Mutations in a nanobody designed against a PadR family regulator

The target is a PadR family transcriptional regulator from Thermoprotei.

Target sequence: MTLREEPPLRRLKKKTGVECLWIYILAYLKSRDRYPYEIIHIIREKHGFDPGLVLPYVVFKKLEKANYVVSKTIGNRKYYSITDKGRRLLEDGLKYLEELVNSLKEAD

Starting nanobody, numbered sequentially rather than by an antibody scheme: QVQLQESGGGLVQPGGSLRLSCAASGDVDTIDAVGWYRQSPGKQRELVATIFDGGITLHVYSVKGRFTISRENAKNAWYLQMNSLKPEDTGVYYCHALWDLFRESWGQGTQVTVSS

A model of the two together, with the target as the first chain:
Amino acid sequence: MTLREEPPLRRLKKKTGVECLWIYILAYLKSRDRYPYEIIHIIREKHGFDPGLVLPYVVFKKLEKANYVVSKTIGNRKYYSITDKGRRLLEDGLKYLEELVNSLKEAD
Amino acid sequence: QVQLQESGGGLVQPGGSLRLSCAASGDVDTIDAVGWYRQSPGKQRELVATIFDGGITLHVYSVKGRFTISRENAKNAWYLQMNSLKPEDTGVYYCHALWDLFRESWGQGTQVTVSS
Repeated sequence: MTLREEPPLRRLKKKTGVECLWIYILAYLKSRDRYPYEIIHIIREKHGFDPGLVLPYVVFKKLEKANYVVSKTIGNRKYYSITDKGRRLLEDGLKYLEELVNSLKEAD
Repeated sequence: QVQLQESGGGLVQPGGSLRLSCAASGDVDTIDAVGWYRQSPGKQRELVATIFDGGITLHVYSVKGRFTISRENAKNAWYLQMNSLKPEDTGVYYCHALWDLFRESWGQGTQVTVSS
């Protein structure tokens, strides 16, 4: 049995995985504050892709600039907290994905 | 699109120095980070150092204090100064740019060989 995926599916997984990293970051901040390495580790373990070290730093900074998260340094680590604006963005993103999936399943 | 052109590799004795250069062209205003990865035979590429568009740098532990990444101001050029080189630093060094958030560009690779 081959584990090779068809190219269109591989692209879909990339578009909804590493290229949509912001939704994973917000999802794992919804319950508690975390530092970036914790979130990267969870993503590798639960979602099966590795975003590396460089891209997450850029995404965290962009989320902070847009006020979806805020940060605080405690000791030698930078912790992030989701804001109310970030929670709304997460909720809207999840709703969009749910509606998209349902619509495609019901296509005639 | 961002294109990268590297230079500066070569053969050097242990304890010596090299300076790698990376020049970017194309959509350079969208660059979020530039850095170097290296690849030894039989291993995956590993991060060496990165500089982000805000000027903050990241160096992996094995090169901290020996390598310094920098950006030339008004130019689209980045440098990796490599001092106190060791045989274990031998490998192909690739310039890498992260641009437009998730897009990546790689240079062609330049060989660095540290040996007596």

Every structure here is predicted, and every effect comes from comparing computed interfaces, not from measurement.

1. Q: In the binder's CDR2, F52 rests against V54, Y57 and V58 on a target helix. What does F52A do? A: The mutation is computed to be strongly unfavorable, and the starting design remains the parent, the best design so far on which the next step builds. The variant has no reliable placement on the target. Alanine probably leaves uncovered a hydrophobic patch that the ring spans.

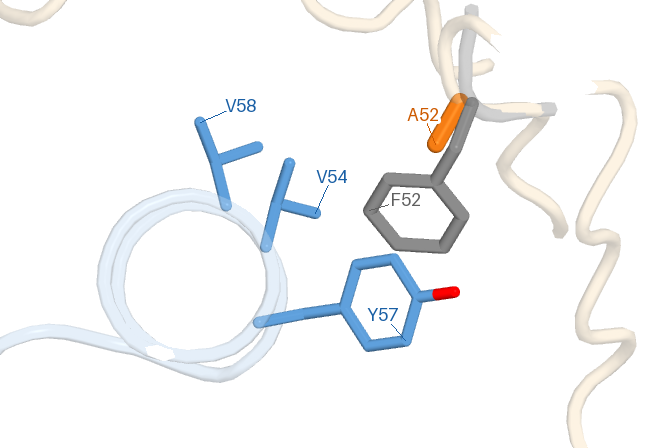
F52A laid onto the parent's pose, with the old side chain in gray, the new one in orange and target V54, Y57 and V58 in blue. In every panel, a dashed line is a polar contact in that particular model; the text goes by what most predictions agree on, which may be fewer bonds.

2. Q: The binder's D32, in CDR1, touches target V58 and forms a salt bridge with target K62. How does D32Y fare? A: It is computed to be highly unfavorable, so D32 stays. The prediction cannot settle on a bound arrangement. Tyrosine gives up the negative charge that pairs with the lysine and also needs more room, and either change could be responsible.

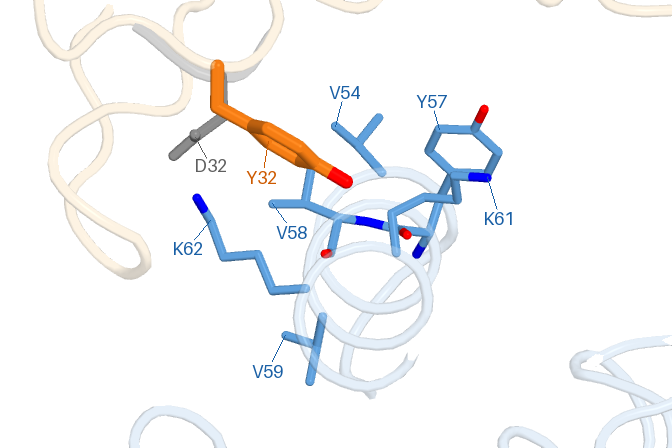
D32Y laid onto the parent's pose, near target residues including V58, K61 and K62.

3. Q: L101, in the binder's CDR3, lies against target K62. What follows from L101F? A: The computed effect is neutral, and the parent is unchanged. Phenylalanine keeps the contact with target K62 and extends to target W22 and V59. The cost of fitting in the ring may offset the added hydrophobic contact, though the contacts alone do not explain the lack of gain.

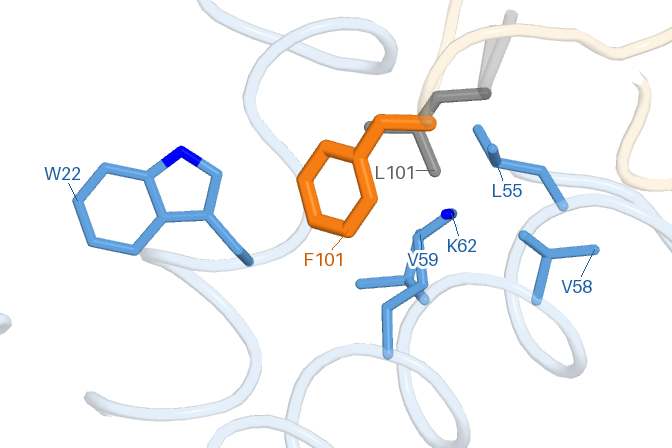
L101F with target W22, L55, V58, V59 and K62.

4. Q: L101V puts a shorter side chain at the same binder position, where leucine meets target K62. What is the effect? A: This step is computed to be favorable, and the L101V variant becomes the parent. Valine touches the same lysine and gains no new partner, so the contacts offer no explanation. One possibility is that a compact side chain, branched close to the backbone, better suits the shape of CDR3.

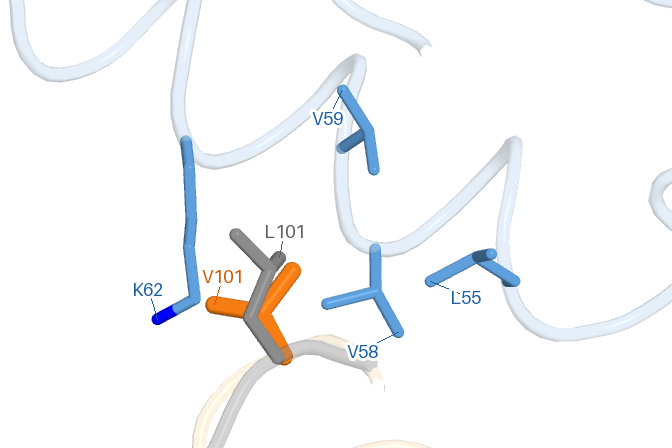
L101V with target L55, V58, V59 and K62.

5. Q: Binder D32 still sits against target V58 and pairs with target K62. What happens with D32F? A: The result is computed to be strongly unfavorable, and the parent keeps its aspartate. No dependable complex is predicted. Because phenylalanine and tyrosine fare alike, the tyrosine hydroxyl is unlikely to be the problem. Loss of the salt bridge, the bulk of a ring, or both would fit the two results.

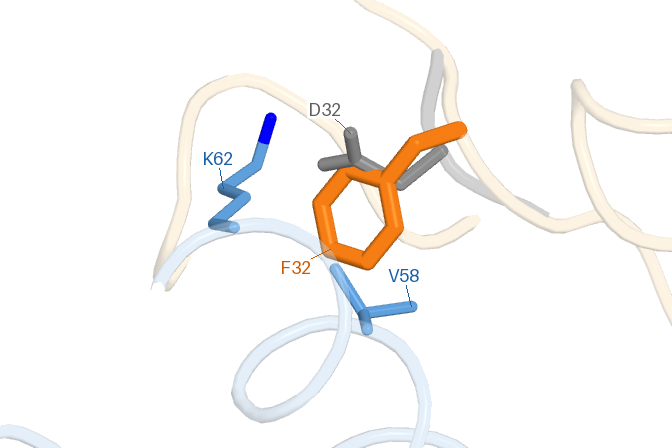
D32F laid onto the parent's pose, beside target V58 and K62.

6. Q: In CDR3, the binder's F102 leans on target E19. How does F102K compare with the parent? A: Lysine is computed to be very unfavorable and is not carried forward. The variant's position on the target is too uncertain to assign contacts. Although lysine could in principle pair with the glutamate, the result suggests that a broad ring surface matters more here than an opposite charge.

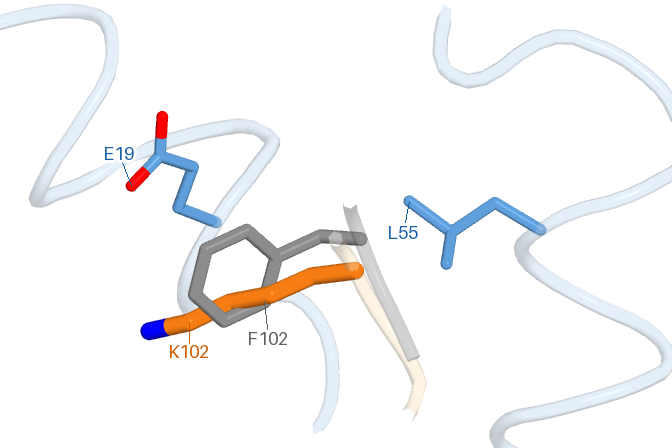
F102K with target E19 and L55.

7. Q: T50, in the binder's CDR2, touches target V54. What comes of T50I? A: A large unfavorable effect is computed, so threonine remains. The variant cannot be placed on the target with confidence. Isoleucine keeps threonine's branching but replaces its hydroxyl with a larger, nonpolar group, which may crowd a tight site or remove a polar interaction within the binder.

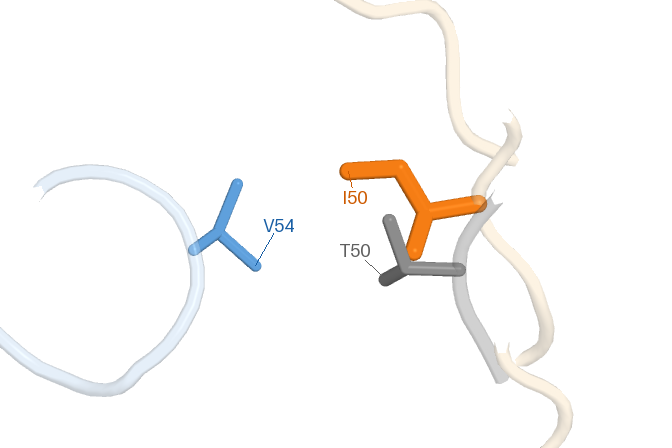
T50I beside target V54.

8. Q: The binder's G54, in CDR2, has no consistent contact with the target. What does G54D do? A: It is computed to be favorable and joins L101V in the parent. The new aspartate lies against target Y57 and K61, forming a hydrogen bond with the tyrosine and a salt bridge with the lysine. The gain probably comes from giving these residues a complementary partner where glycine has no side chain to offer.

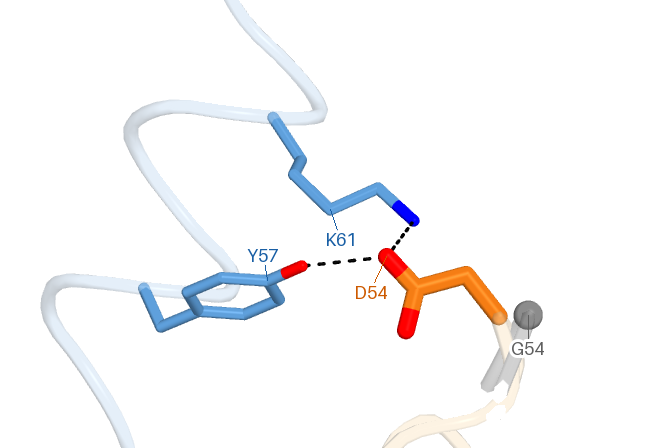
G54D with target Y57 and K61.

9. Q: Nearby in CDR2, binder I56 rests on target Y57. How does the design respond to I56T? A: The mutation is computed to be neutral, and the parent retains I56. Threonine forms a hydrogen bond with target K61, while binder F52 gains contact with that lysine and binder F102 with target L55. However, binder D54 loses its hydrogen bond to target Y57, and binder L98 parts from target V58. These gains and losses seem to cancel.

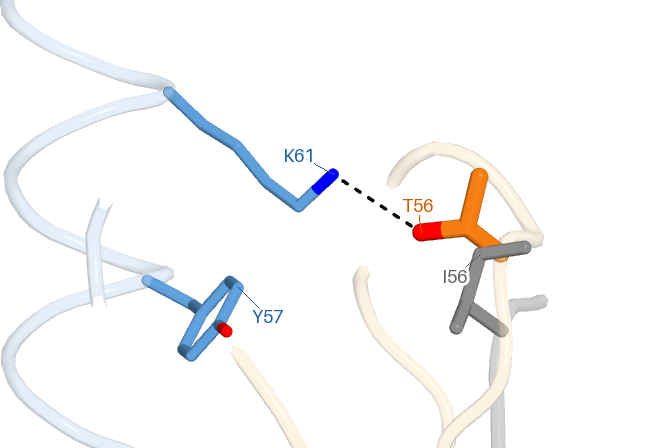
I56T with target Y57 and K61.

10. Q: I56Q replaces the same binder isoleucine, next to target Y57, with a longer polar side chain. What is the outcome? A: Essentially no change is computed, so the parent stands. Glutamine also forms a hydrogen bond with target K61, and the same contacts are gained and lost elsewhere as with threonine. Polar residues of different length appear able to make the same even trade.

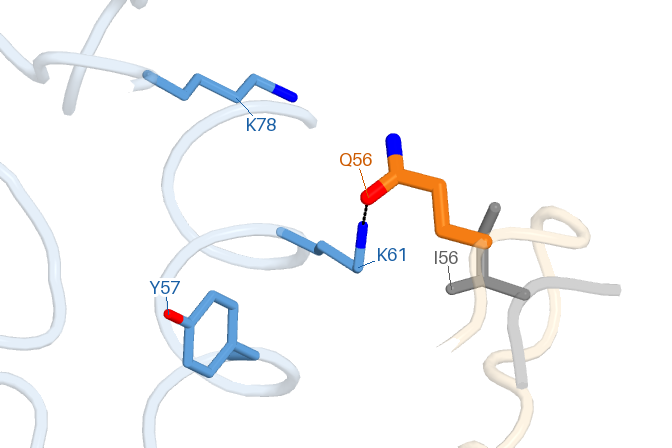
I56Q with target Y57, K61 and K78.

11. Q: Binder F52 covers target V54, Y57 and V58. What is the effect of F52W? A: Tryptophan is computed to be about equivalent, and phenylalanine is kept. The larger ring stays against target V54 and Y57 and donates a hydrogen bond to the backbone of that valine, but no longer reaches target V58. The site seems to accept either aromatic residue, with the new bond perhaps making up for the lost contact.

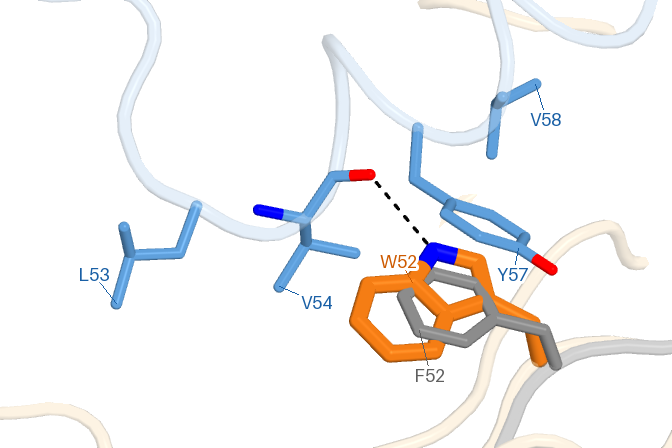
F52W with target L53, V54, Y57 and V58.

12. Q: F102Y adds a hydroxyl to the binder's CDR3 ring that lies against target E19. How does it fare? A: The step is computed to be favorable, making G54D/L101V/F102Y the parent. Tyrosine keeps the contact with target E19 and also meets target L55 and V59. No hydrogen bond to the target is seen, so the benefit may come from a ring seated more fully on nonpolar surface, which would also fit the result for lysine.

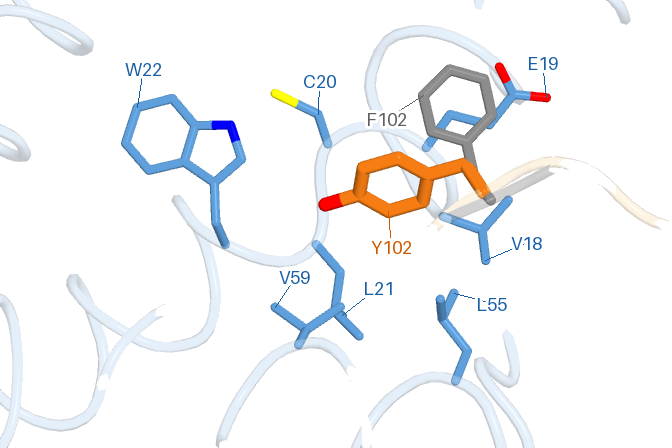
F102Y among target residues including E19, W22, L55 and V59.

13. Q: F52L exchanges the binder ring over target V54, Y57 and V58 for an aliphatic side chain. What results? A: The exchange is computed to be strongly unfavorable, and F52 stays. Leucine reaches only target Y57. Binder D54 loses its hydrogen bond to that tyrosine, binder I56 loses touch with it, and binder L58 leaves target L53, although binder L98 picks up target V54. Taken with alanine and tryptophan, this suggests that the site needs a broad aromatic face, which may also hold the neighboring CDR2 residues in place.

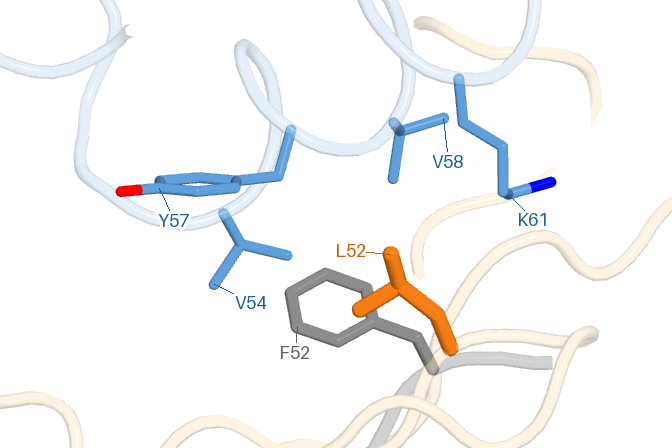
F52L with target V54, Y57, V58 and K61.

14. Q: Binder I56 contacts the ring of target Y57. What does I56W bring? A: Its computed effect is unfavorable, and the parent is retained. Tryptophan finds no lasting contact with the target. Binder D54 loses its hydrogen bond to target Y57, and binder L98 trades target V58 for target V54. Threonine and glutamine incur the same losses without penalty, so the difference may be that the bulky ring supplies no compensating interaction of its own.

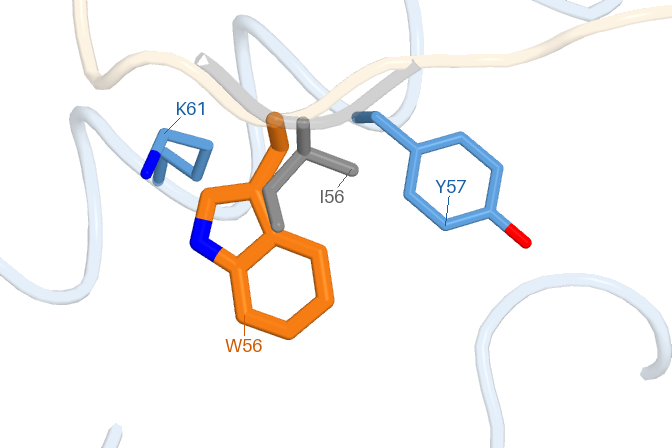
I56W with target Y57 and K61.

15. Q: In CDR3, the binder's L98 sits against target L55 and V58. What happens with L98Y? A: The change is computed to be neutral and is not adopted. Tyrosine touches target V54 and L55, while binder L58 loses contact with target L53. The ring appears to shift the hydrophobic contact along the helix without improving the overall fit.

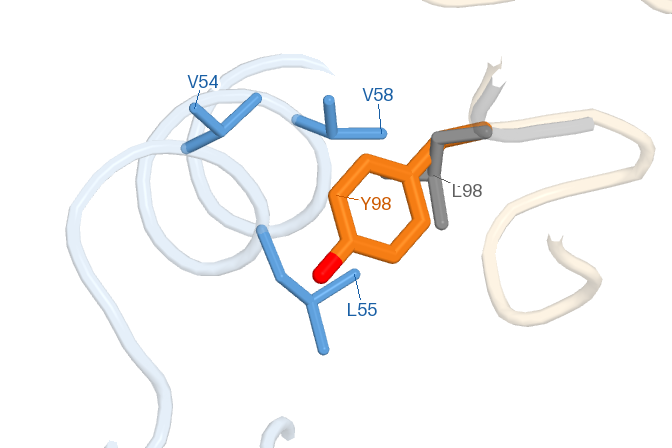
L98Y with target V54, L55 and V58.

16. Q: Binder V101 touches target K62. With G54D/F102Y now present, what does the reversal V101L do? A: Restoring leucine is computed to be unfavorable, so valine stays. Leucine contacts target V58 as well as K62, yet, as with phenylalanine here, reaching more of the target brings no benefit. Valine's advantage in both backgrounds may reflect loop shape, since the contacts do not account for it.

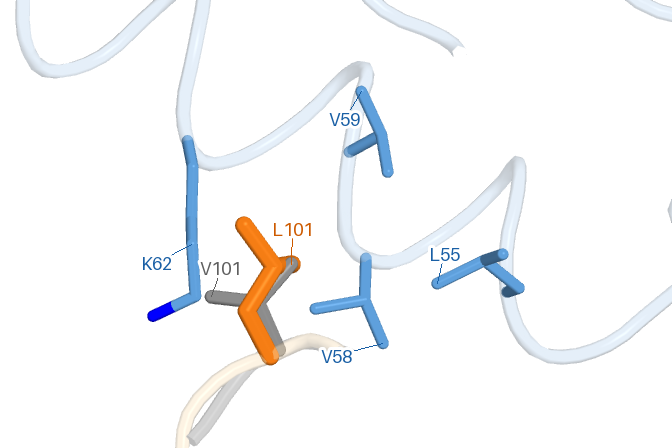
V101L with target L55, V58, V59 and K62.

17. Q: I56P puts proline into the binder's CDR2 where isoleucine meets target Y57. How does it compare? A: Little difference is computed, and the parent keeps isoleucine. Proline also rests against target Y57. Its compact nonpolar ring probably does much the same job, and the loop appears to tolerate the restricted backbone.

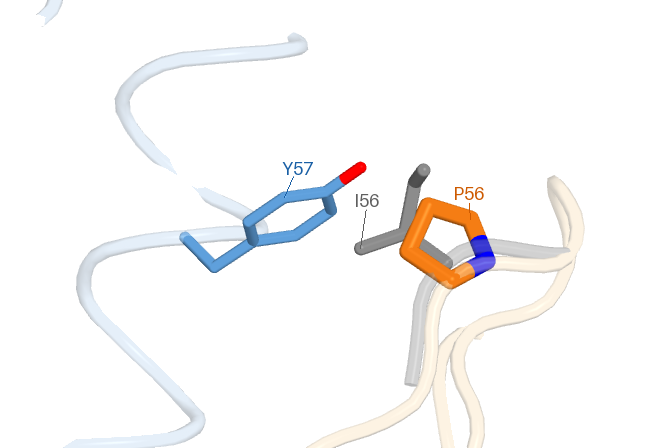
I56P beside target Y57.

The best design overall is G54D/L101V/F102Y. It is computed to be far more favorable than the starting nanobody, and its interface is predicted with confidence.

Final sequence: QVQLQESGGGLVQPGGSLRLSCAASGDVDTIDAVGWYRQSPGKQRELVATIFDDGITLHVYSVKGRFTISRENAKNAWYLQMNSLKPEDTGVYYCHALWDVYRESWGQGTQVTVSS

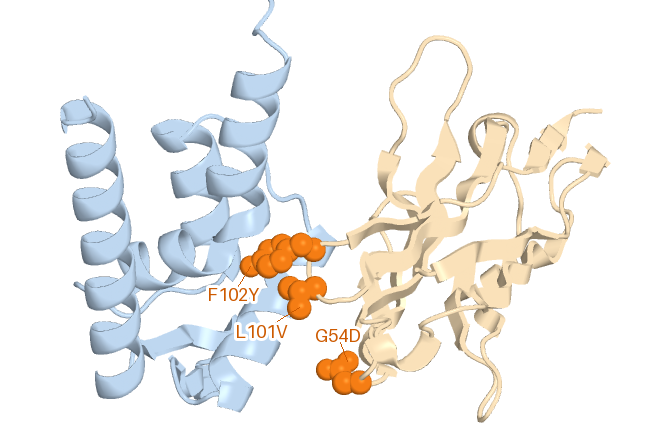
The whole final complex, with the target in pale blue, the binder in pale orange and the side chains of G54D/L101V/F102Y as orange spheres.

Against this target, the predictions favor a binder that covers the helical surface formed by L53, V54, L55, Y57, V58 and V59 and offers acidic partners to the target's K61 and K62. At binder position 52 they call for an aromatic ring, either phenylalanine or tryptophan. They favor aspartate at binder position 32 for target K62, and at binder position 54 for target K61 and Y57. Threonine is preferred to isoleucine at binder position 50, and CDR3 does best with a compact valine at 101 and a tyrosine at 102 lying across target E19, L55 and V59.

The binder's L47, L58 and L98 complete the nonpolar cover. Of these only L98 is varied, and it tolerates tyrosine. Binder position 56 is permissive, accepting isoleucine, proline, threonine or glutamine, though not tryptophan.

For predicted binding, the other binder substitutions to avoid are alanine or leucine at 52, phenylalanine or tyrosine at 32, isoleucine at 50, lysine at 102 and, less severely, leucine at 101. Larger side chains and extra contacts are not reliably rewarded: the predictions favor shape and charge matched to each site.